Notes on a helical minibinder against a mixed strand-and-loop surface

The site poses a mixed problem. Greasy side chains on neighbouring strands offer a surface to bury against, but charged residues of both signs sit among them, and a glycine-containing loop at the edge exposes polar backbone. A binder has to cover the greasy part without leaving charges or backbone groups poorly matched. The target is a PF12961 structural domain protein from Clostridium, and the binder is a small helical protein of 81 residues. Every effect on binding described here is computed, inferred from how a structure prediction model judged the interface; nothing is measured.

Target sequence: MAKVHELKIRPEYMHDIWDGTKTFEVRKDDRGFLTGDYLILREYAQQGTFGNYTGREVKVAVTYILRDSCYVRPGYVVMGIRKVGEKS
Starting binder sequence: SAEQARVNRAFNLVIDHALEFQRLEKTGGSARAIRSLLRKIRRFLKEFESNPNLAEPVQVARDAYAESEKLLAEAEAREAQ

In silico complex, binder last:
Amino acid sequence: MAKVHELKIRPEYMHDIWDGTKTFEVRKDDRGFLTGDYLILREYAQQGTFGNYTGREVKVAVTYILRDSCYVRPGYVVMGIRKVGEKS
Amino acid sequence: SAEQARVNRAFNLVIDHALEFQRLEKTGGSARAIRSLLRKIRRFLKEFESNPNLAEPVQVARDAYAESEKLLAEAEAREAQ
């Protein structure tokens, strides 16, 4: 069964995902991301050491994964993403 | 459009089912909690399974239902001991 991963995202990146201009995510590979998994990206506004969830979120499908490339920092993954409900 | 909104809603529901399943699996959720999840998934299937435009989220829900039944059997076995 596909996994669901909850991740924080900054407000400026949330905007770019929502308008469709940001189609990827770069994350530490700390939970075994796979193609076909889903991400729940929860908007988190941080100011200094304090932050709050704004209540906005977007759900995306992981459509592609790039690992083990000289262009990706070791221990990180680049994920192609698509908002759920959109046609590929 | 109304159909696109329905597709979006269906996907949001089945992703939430999957998240709830993962949390119950990780924490050793009670049989009562798992039955509650099964009722949510069954309600989803009754509402959406006849709509051909929703075949993908319906399949996700069917898979989640089957996995939740397995989890329920494990919880019932634990609680009977």
């Amino acid at each position: 069964m596909a996994k669901v991963h909850e991740l924080k995202i900054r407000p400026e990146y949330m905007h770019d995902i929502w308008d469709g201009t940001k189609t990827f995510e770069v994350r530490k590979d700390d939970r075994g991301f796979l193609t076909g998994d889903y991400l729940i990206l929860r908007e988190y506004a941080q100011q200094g050491t304090f932050g709050n969830y704004t209540g906005r979120e977007v759900k995306v499908a992981v459509t592609y994964i790039l690992r083990d490339s000289c262009y990706v920092r070791p221990g990180y993954v680049v994920m192609g993403i698509r908002k759920v409900g959109e046609k590929s | 459009s109304a159909e696109q909104a329905r597709v979006n809603r269906a996907f949001n529901l089945v992703i939430d089912h999957a998240l709830e399943f993962q949390r119950l699996e990780k924490t050793g959720g009670s049989a009562r909690a798992i039955r509650s999840l099964l009722r949510k998934i069954r309600r989803f299937l009754k509402e959406f399974e006849s709509n051909p435009n929703l075949a993908e989220p319906v399949q996700v829900a069917r898979d989640a239902y089957a996995e939740s039944e397995k989890l329920l059997a494990e919880a019932e076995a634990r609680e009977a001991q």

On the target, V4, E6, Y38, I40, K59 and R82 lie in strands, while M1, A2, V84 and G85 lie in loops. The binder meets them mainly with helix 1, helped by helix 3. Each candidate is made from the parent sequence, the best design so far, and a substitution is carried forward only if the prediction favors it over that parent.

The first candidate is D16W. In the parent sequence, binder D16 on helix 1 forms a salt bridge with target K59. Summary for D16W: a predicted setback. The model does not place the new side chain with confidence, so no contact can be read for it. A likely reason is that tryptophan has no negative charge to offer the lysine.

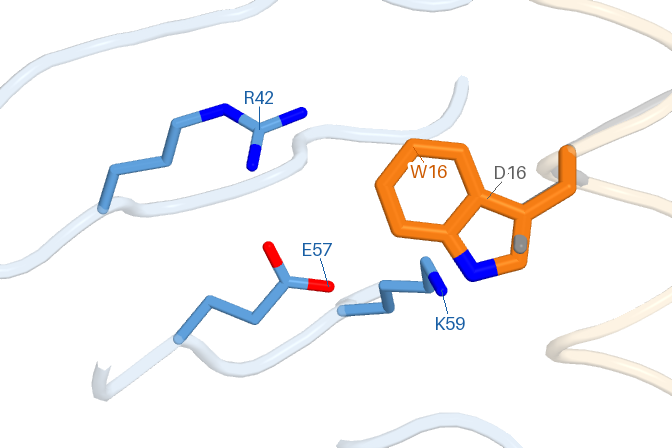
D16W laid onto the earlier design's pose, with the old side chain in gray, the new one in orange and target residues R42, E57 and K59 in blue. Throughout, dashed lines are the polar contacts of just the one model drawn; the text follows the consensus of the predictions, so the two can differ.

The next candidate, D16R, changes the same aspartate, again starting from its salt bridge with target K59. In the D16R variant, the predicted interaction with the target is weakened. The position of the arginine is uncertain too, but its charge is not: it would bring a positive group towards a positive lysine, which probably repels it.

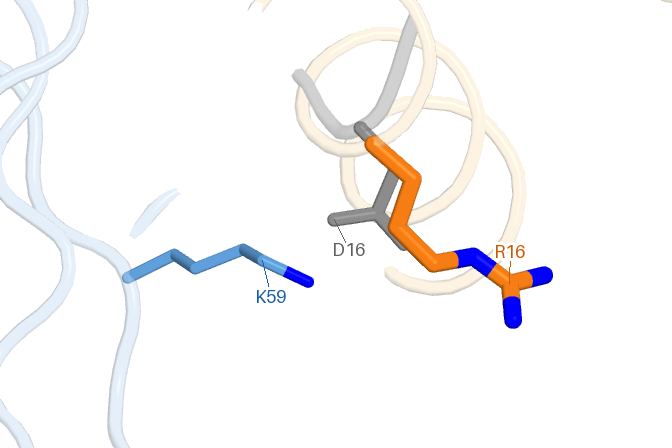
D16R laid onto the earlier design's pose, with target residue K59.

L19N moves along helix 1 to a leucine that packs against target V4 and E6. L19N yields a binder predicted to grip the target less firmly than the parent sequence does. No reliable contacts emerge for N19. Asparagine is smaller and polar, so it probably covers V4 less well.

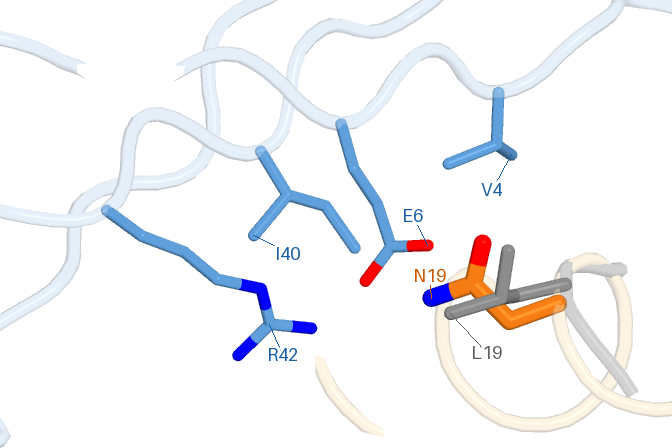
L19N laid onto the earlier design's pose, with target residues V4, E6, I40 and R42.

Q4I is made near the start of helix 1, where the side chain of binder Q4 hydrogen-bonds to the backbone of target G85. With Q4I in place, the binder is predicted to underperform the parent sequence. The model is unsure of the variant's pose. Isoleucine's side chain cannot hydrogen-bond, which may leave the loop backbone without its partner.

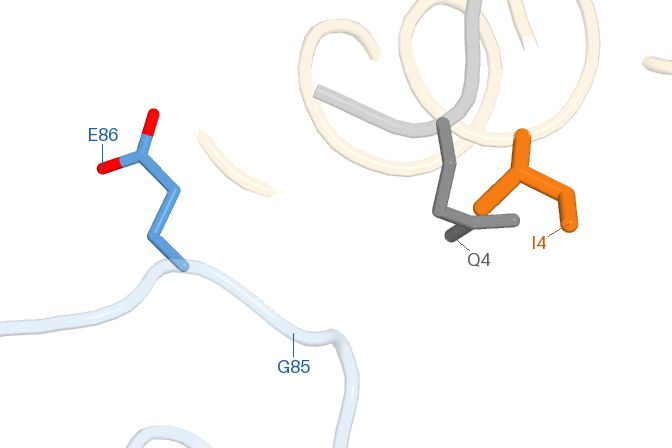
Q4I beside target residues G85 and E86.

Q4S tests a small polar side chain in place of the same glutamine and its hydrogen bond to the G85 backbone. Upon Q4S, the complex is predicted to form less readily. Again the new contacts cannot be read with confidence. Serine can hydrogen-bond but is much shorter, so reach may matter here as well as polarity.

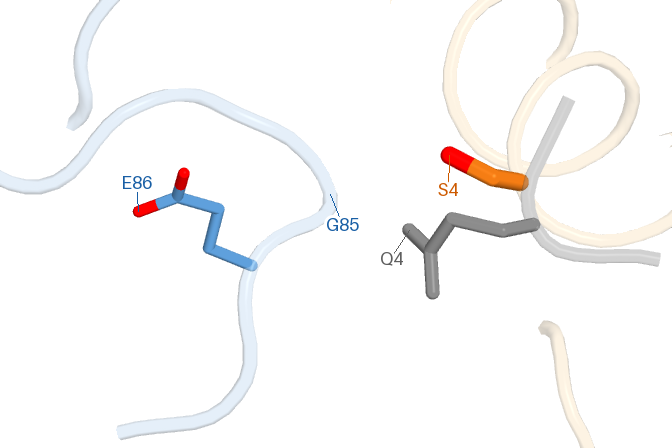
Q4S beside target residues G85 and E86.

V60I turns to helix 3, where binder V60 makes only marginal contact with target Y38. Logged V60I. Predicted affinity for the target: worsened. The model gives no dependable placement for I60. The added bulk may fit poorly beside the tyrosine, though no contact confirms it.

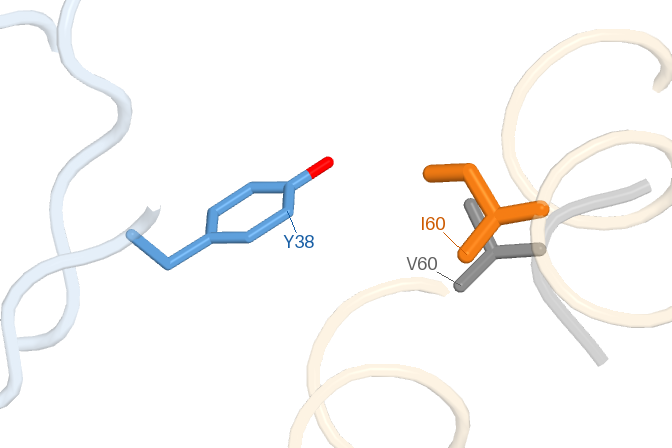
V60I beside target residue Y38.

F11H replaces a helix 1 phenylalanine that packs on target V84 and G85. Summary for F11H: a large predicted improvement. H11 now hydrogen-bonds to target Y38 and packs on both Y38 and V84. Nearby, binder N8 gains packing on G85 and V14 on Y38, while Q22 loses its packing on V4. Histidine is aromatic yet polar, which probably suits a tyrosine that offers both a ring and a hydroxyl. H11 enters the parent sequence.

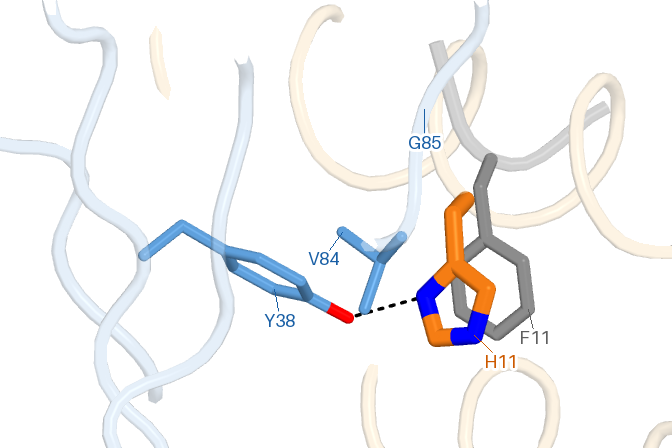
F11H beside target residues Y38, V84 and G85.

Q22N, made in the parent sequence that now carries H11, shortens a helix 1 glutamine whose side chain hydrogen-bonds to the backbone of target V4. In the Q22N variant, the predicted interaction with the target is greatly weakened. N22 has only a slight contact with V4 and no hydrogen bond. Asparagine keeps the same polar group on a shorter side chain, so it probably falls short.

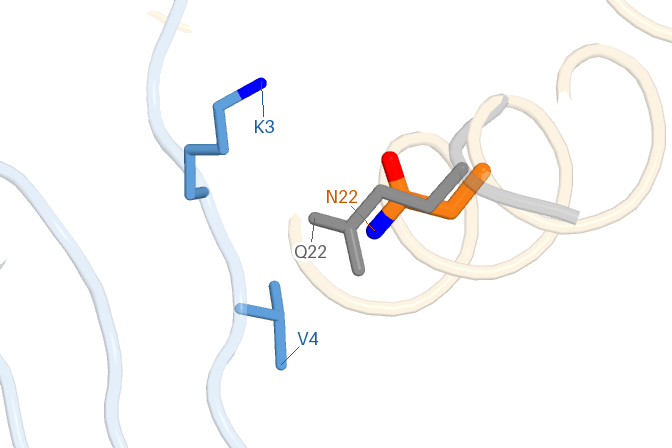
Q22N beside target residues K3 and V4.

L19R returns to the helix 1 leucine, which in the current parent sequence packs on target V4. L19R yields a binder predicted to grip the target less firmly. Yet R19 packs on V4 and I40 and forms a salt bridge with target E6. These contacts look favorable on paper and do not explain the loss.

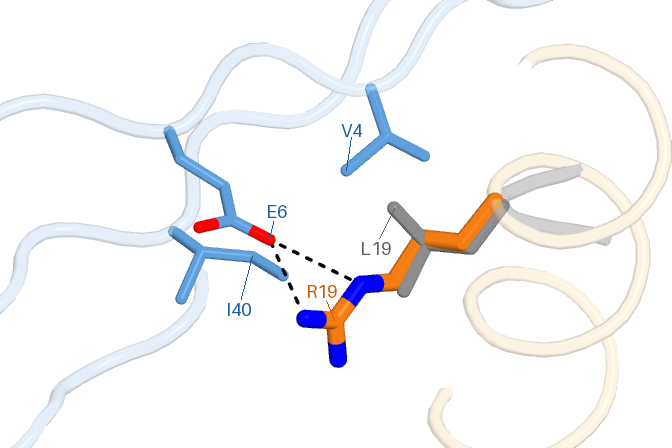
L19R beside target residues V4, E6 and I40.

Q22F puts an aromatic ring where the glutamine side chain hydrogen-bonds to the V4 backbone. With Q22F in place, the binder is predicted to fall far behind the parent sequence. The pose of F22 is not trustworthy. What is certain is that phenylalanine's side chain cannot make that hydrogen bond, and this probably contributes.

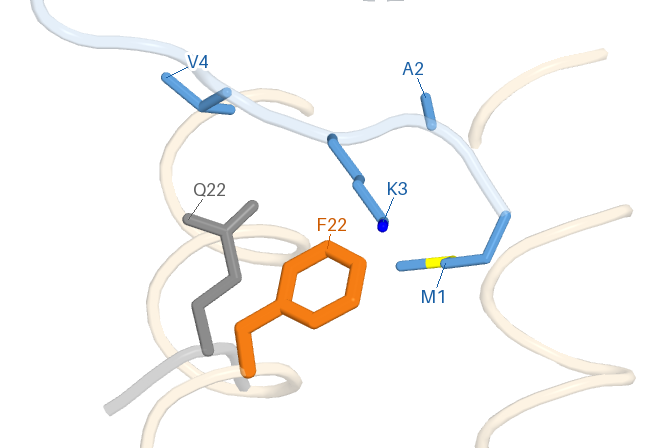
Q22F beside target residues M1, A2, K3 and V4.

E56D shortens an acidic side chain on helix 3 that forms a salt bridge with target R82. Upon E56D, the complex is predicted to form about as readily as before, so the parent sequence keeps E56. D56 holds no steady contact with the target. Elsewhere, binder N8 shifts its packing from G85 to V84, and N12 gains a hydrogen bond to the V84 backbone. Those changes may offset the lost salt bridge, and the negative charge itself is retained.

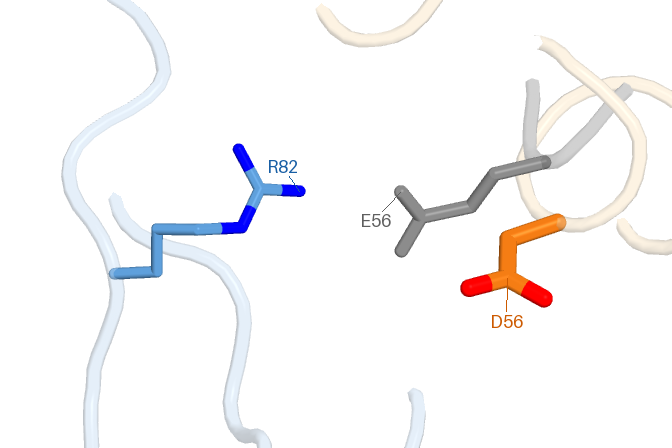
E56D beside target residue R82.

I15V trims a helix 1 isoleucine that packs on target V4, Y38 and K59. Logged I15V. Predicted affinity for the target: worsened. V15 still packs on those three residues and also on I40. Around it, D16 gains a salt bridge with K59, L19 packs on E6 and H11 on G85, but H11 loses both its hydrogen bond to Y38 and its packing there, and N8 leaves G85. The smaller side chain may fill the site less well, letting its neighbours shift.

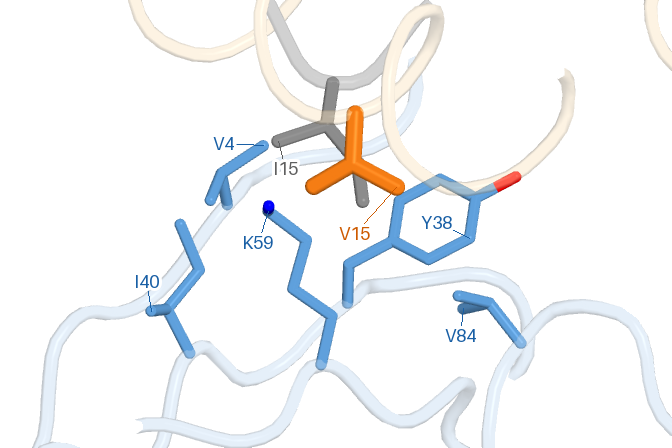
I15V beside target residues V4, Y38, I40, K59 and V84.

V60M goes back to helix 3, where V60 lightly touches target A2 and Y38. Summary for V60M: a large predicted setback. M60 has no confidently modelled contacts. Like isoleucine, methionine is larger than valine, so limited room is a plausible reason.

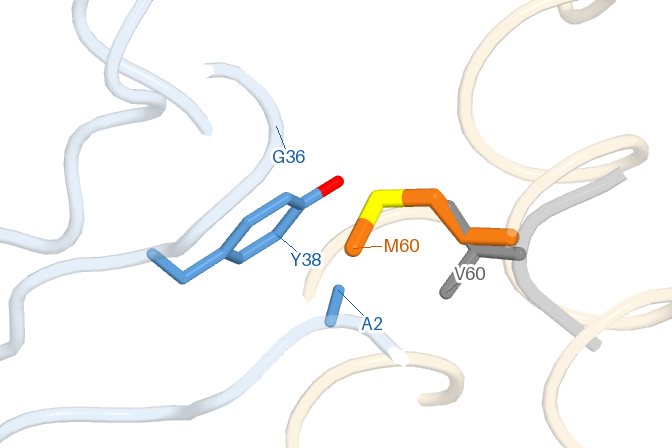
V60M beside target residues A2, G36 and Y38.

L19M exchanges one greasy side chain for another at the position that packs on target V4. In the L19M variant, the predicted interaction with the target is greatly weakened. M19 keeps V4 and adds packing on I40, so the contacts do not account for the result. Lost greasiness cannot be the cause here; leucine's particular shape may matter.

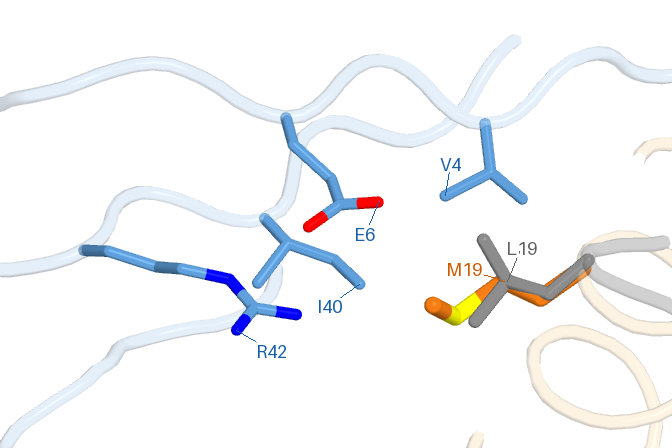
L19M beside target residues V4, E6, I40 and R42.

E56Y replaces the helix 3 glutamate, and with it the salt bridge to target R82, by a neutral aromatic residue. E56Y yields a binder predicted to grip the target far less firmly than the parent sequence. Y56 hydrogen-bonds to the backbone of target G36 instead. That new bond apparently does not make up for losing the negative charge near R82.

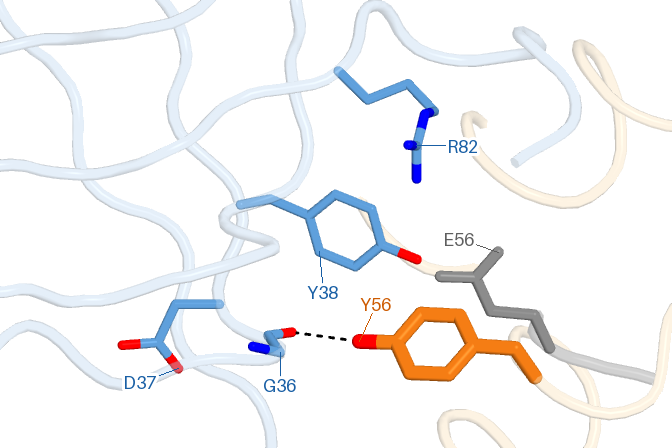
E56Y beside target residues G36, D37, Y38 and R82.

N8A removes a polar side chain on helix 1 that packs on target G85 and E86. With N8A in place, the binder is predicted to outperform the parent sequence, and A8 is carried forward. A8 makes only faint contact with V84 and G85, so added contact does not explain the gain. One possibility is that asparagine's polar group had no good partner there.

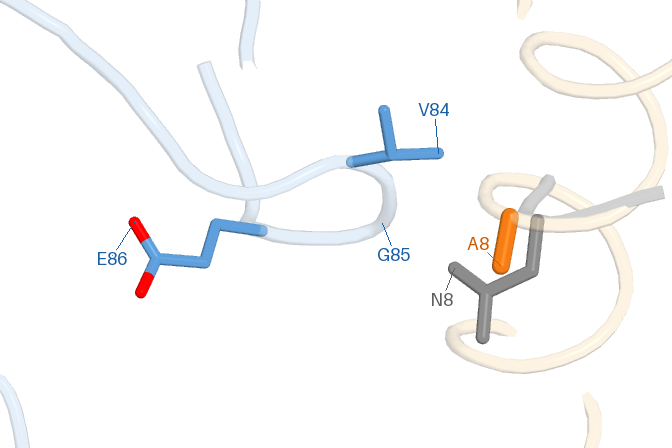
N8A beside target residues V84, G85 and E86.

The best design overall therefore carries F11H and N8A, and is predicted to be far better than the starting binder, with a confidently modelled interface.

Final binder sequence: SAEQARVARAHNLVIDHALEFQRLEKTGGSARAIRSLLRKIRRFLKEFESNPNLAEPVQVARDAYAESEKLLAEAEAREAQ

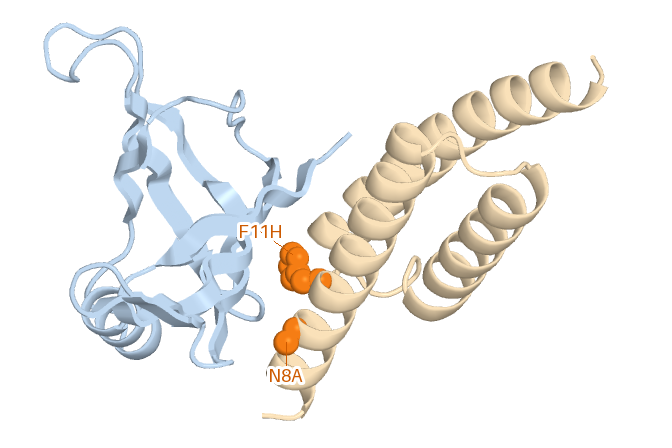
The whole final complex, with the target in pale blue, the binder in pale orange and the side chains that differ from the start as orange spheres.

What this target wants, as far as the predictions favor anything, is a well-fitted greasy centre framed by specific polar contacts. On helix 1, I15 and L19 cover V4, with I15 also reaching Y38 and K59. Both are best left alone: a smaller residue at 15 is disfavored, as are polar, charged and even other greasy replacements at 19, for reasons the contacts only partly show. Position 11 favors histidine, which can both pack on and hydrogen-bond to Y38. Positions 4 and 22 favor glutamine, long and polar enough to reach the target's backbone. Position 8 favors a small alanine over asparagine.

Charge deserves equal care. An acidic residue suits position 16, near K59, and position 56, near R82, where aspartate does about as well as glutamate but tyrosine does not. On helix 3, V60 beside Y38 is better kept small than enlarged. The things to avoid are positive charge facing K59, shortened side chains where a backbone hydrogen bond is needed, and extra bulk at 60. A new contact is no guarantee either: arginine and methionine at 19 and tyrosine at 56 all gain one and are still predicted to bind worse.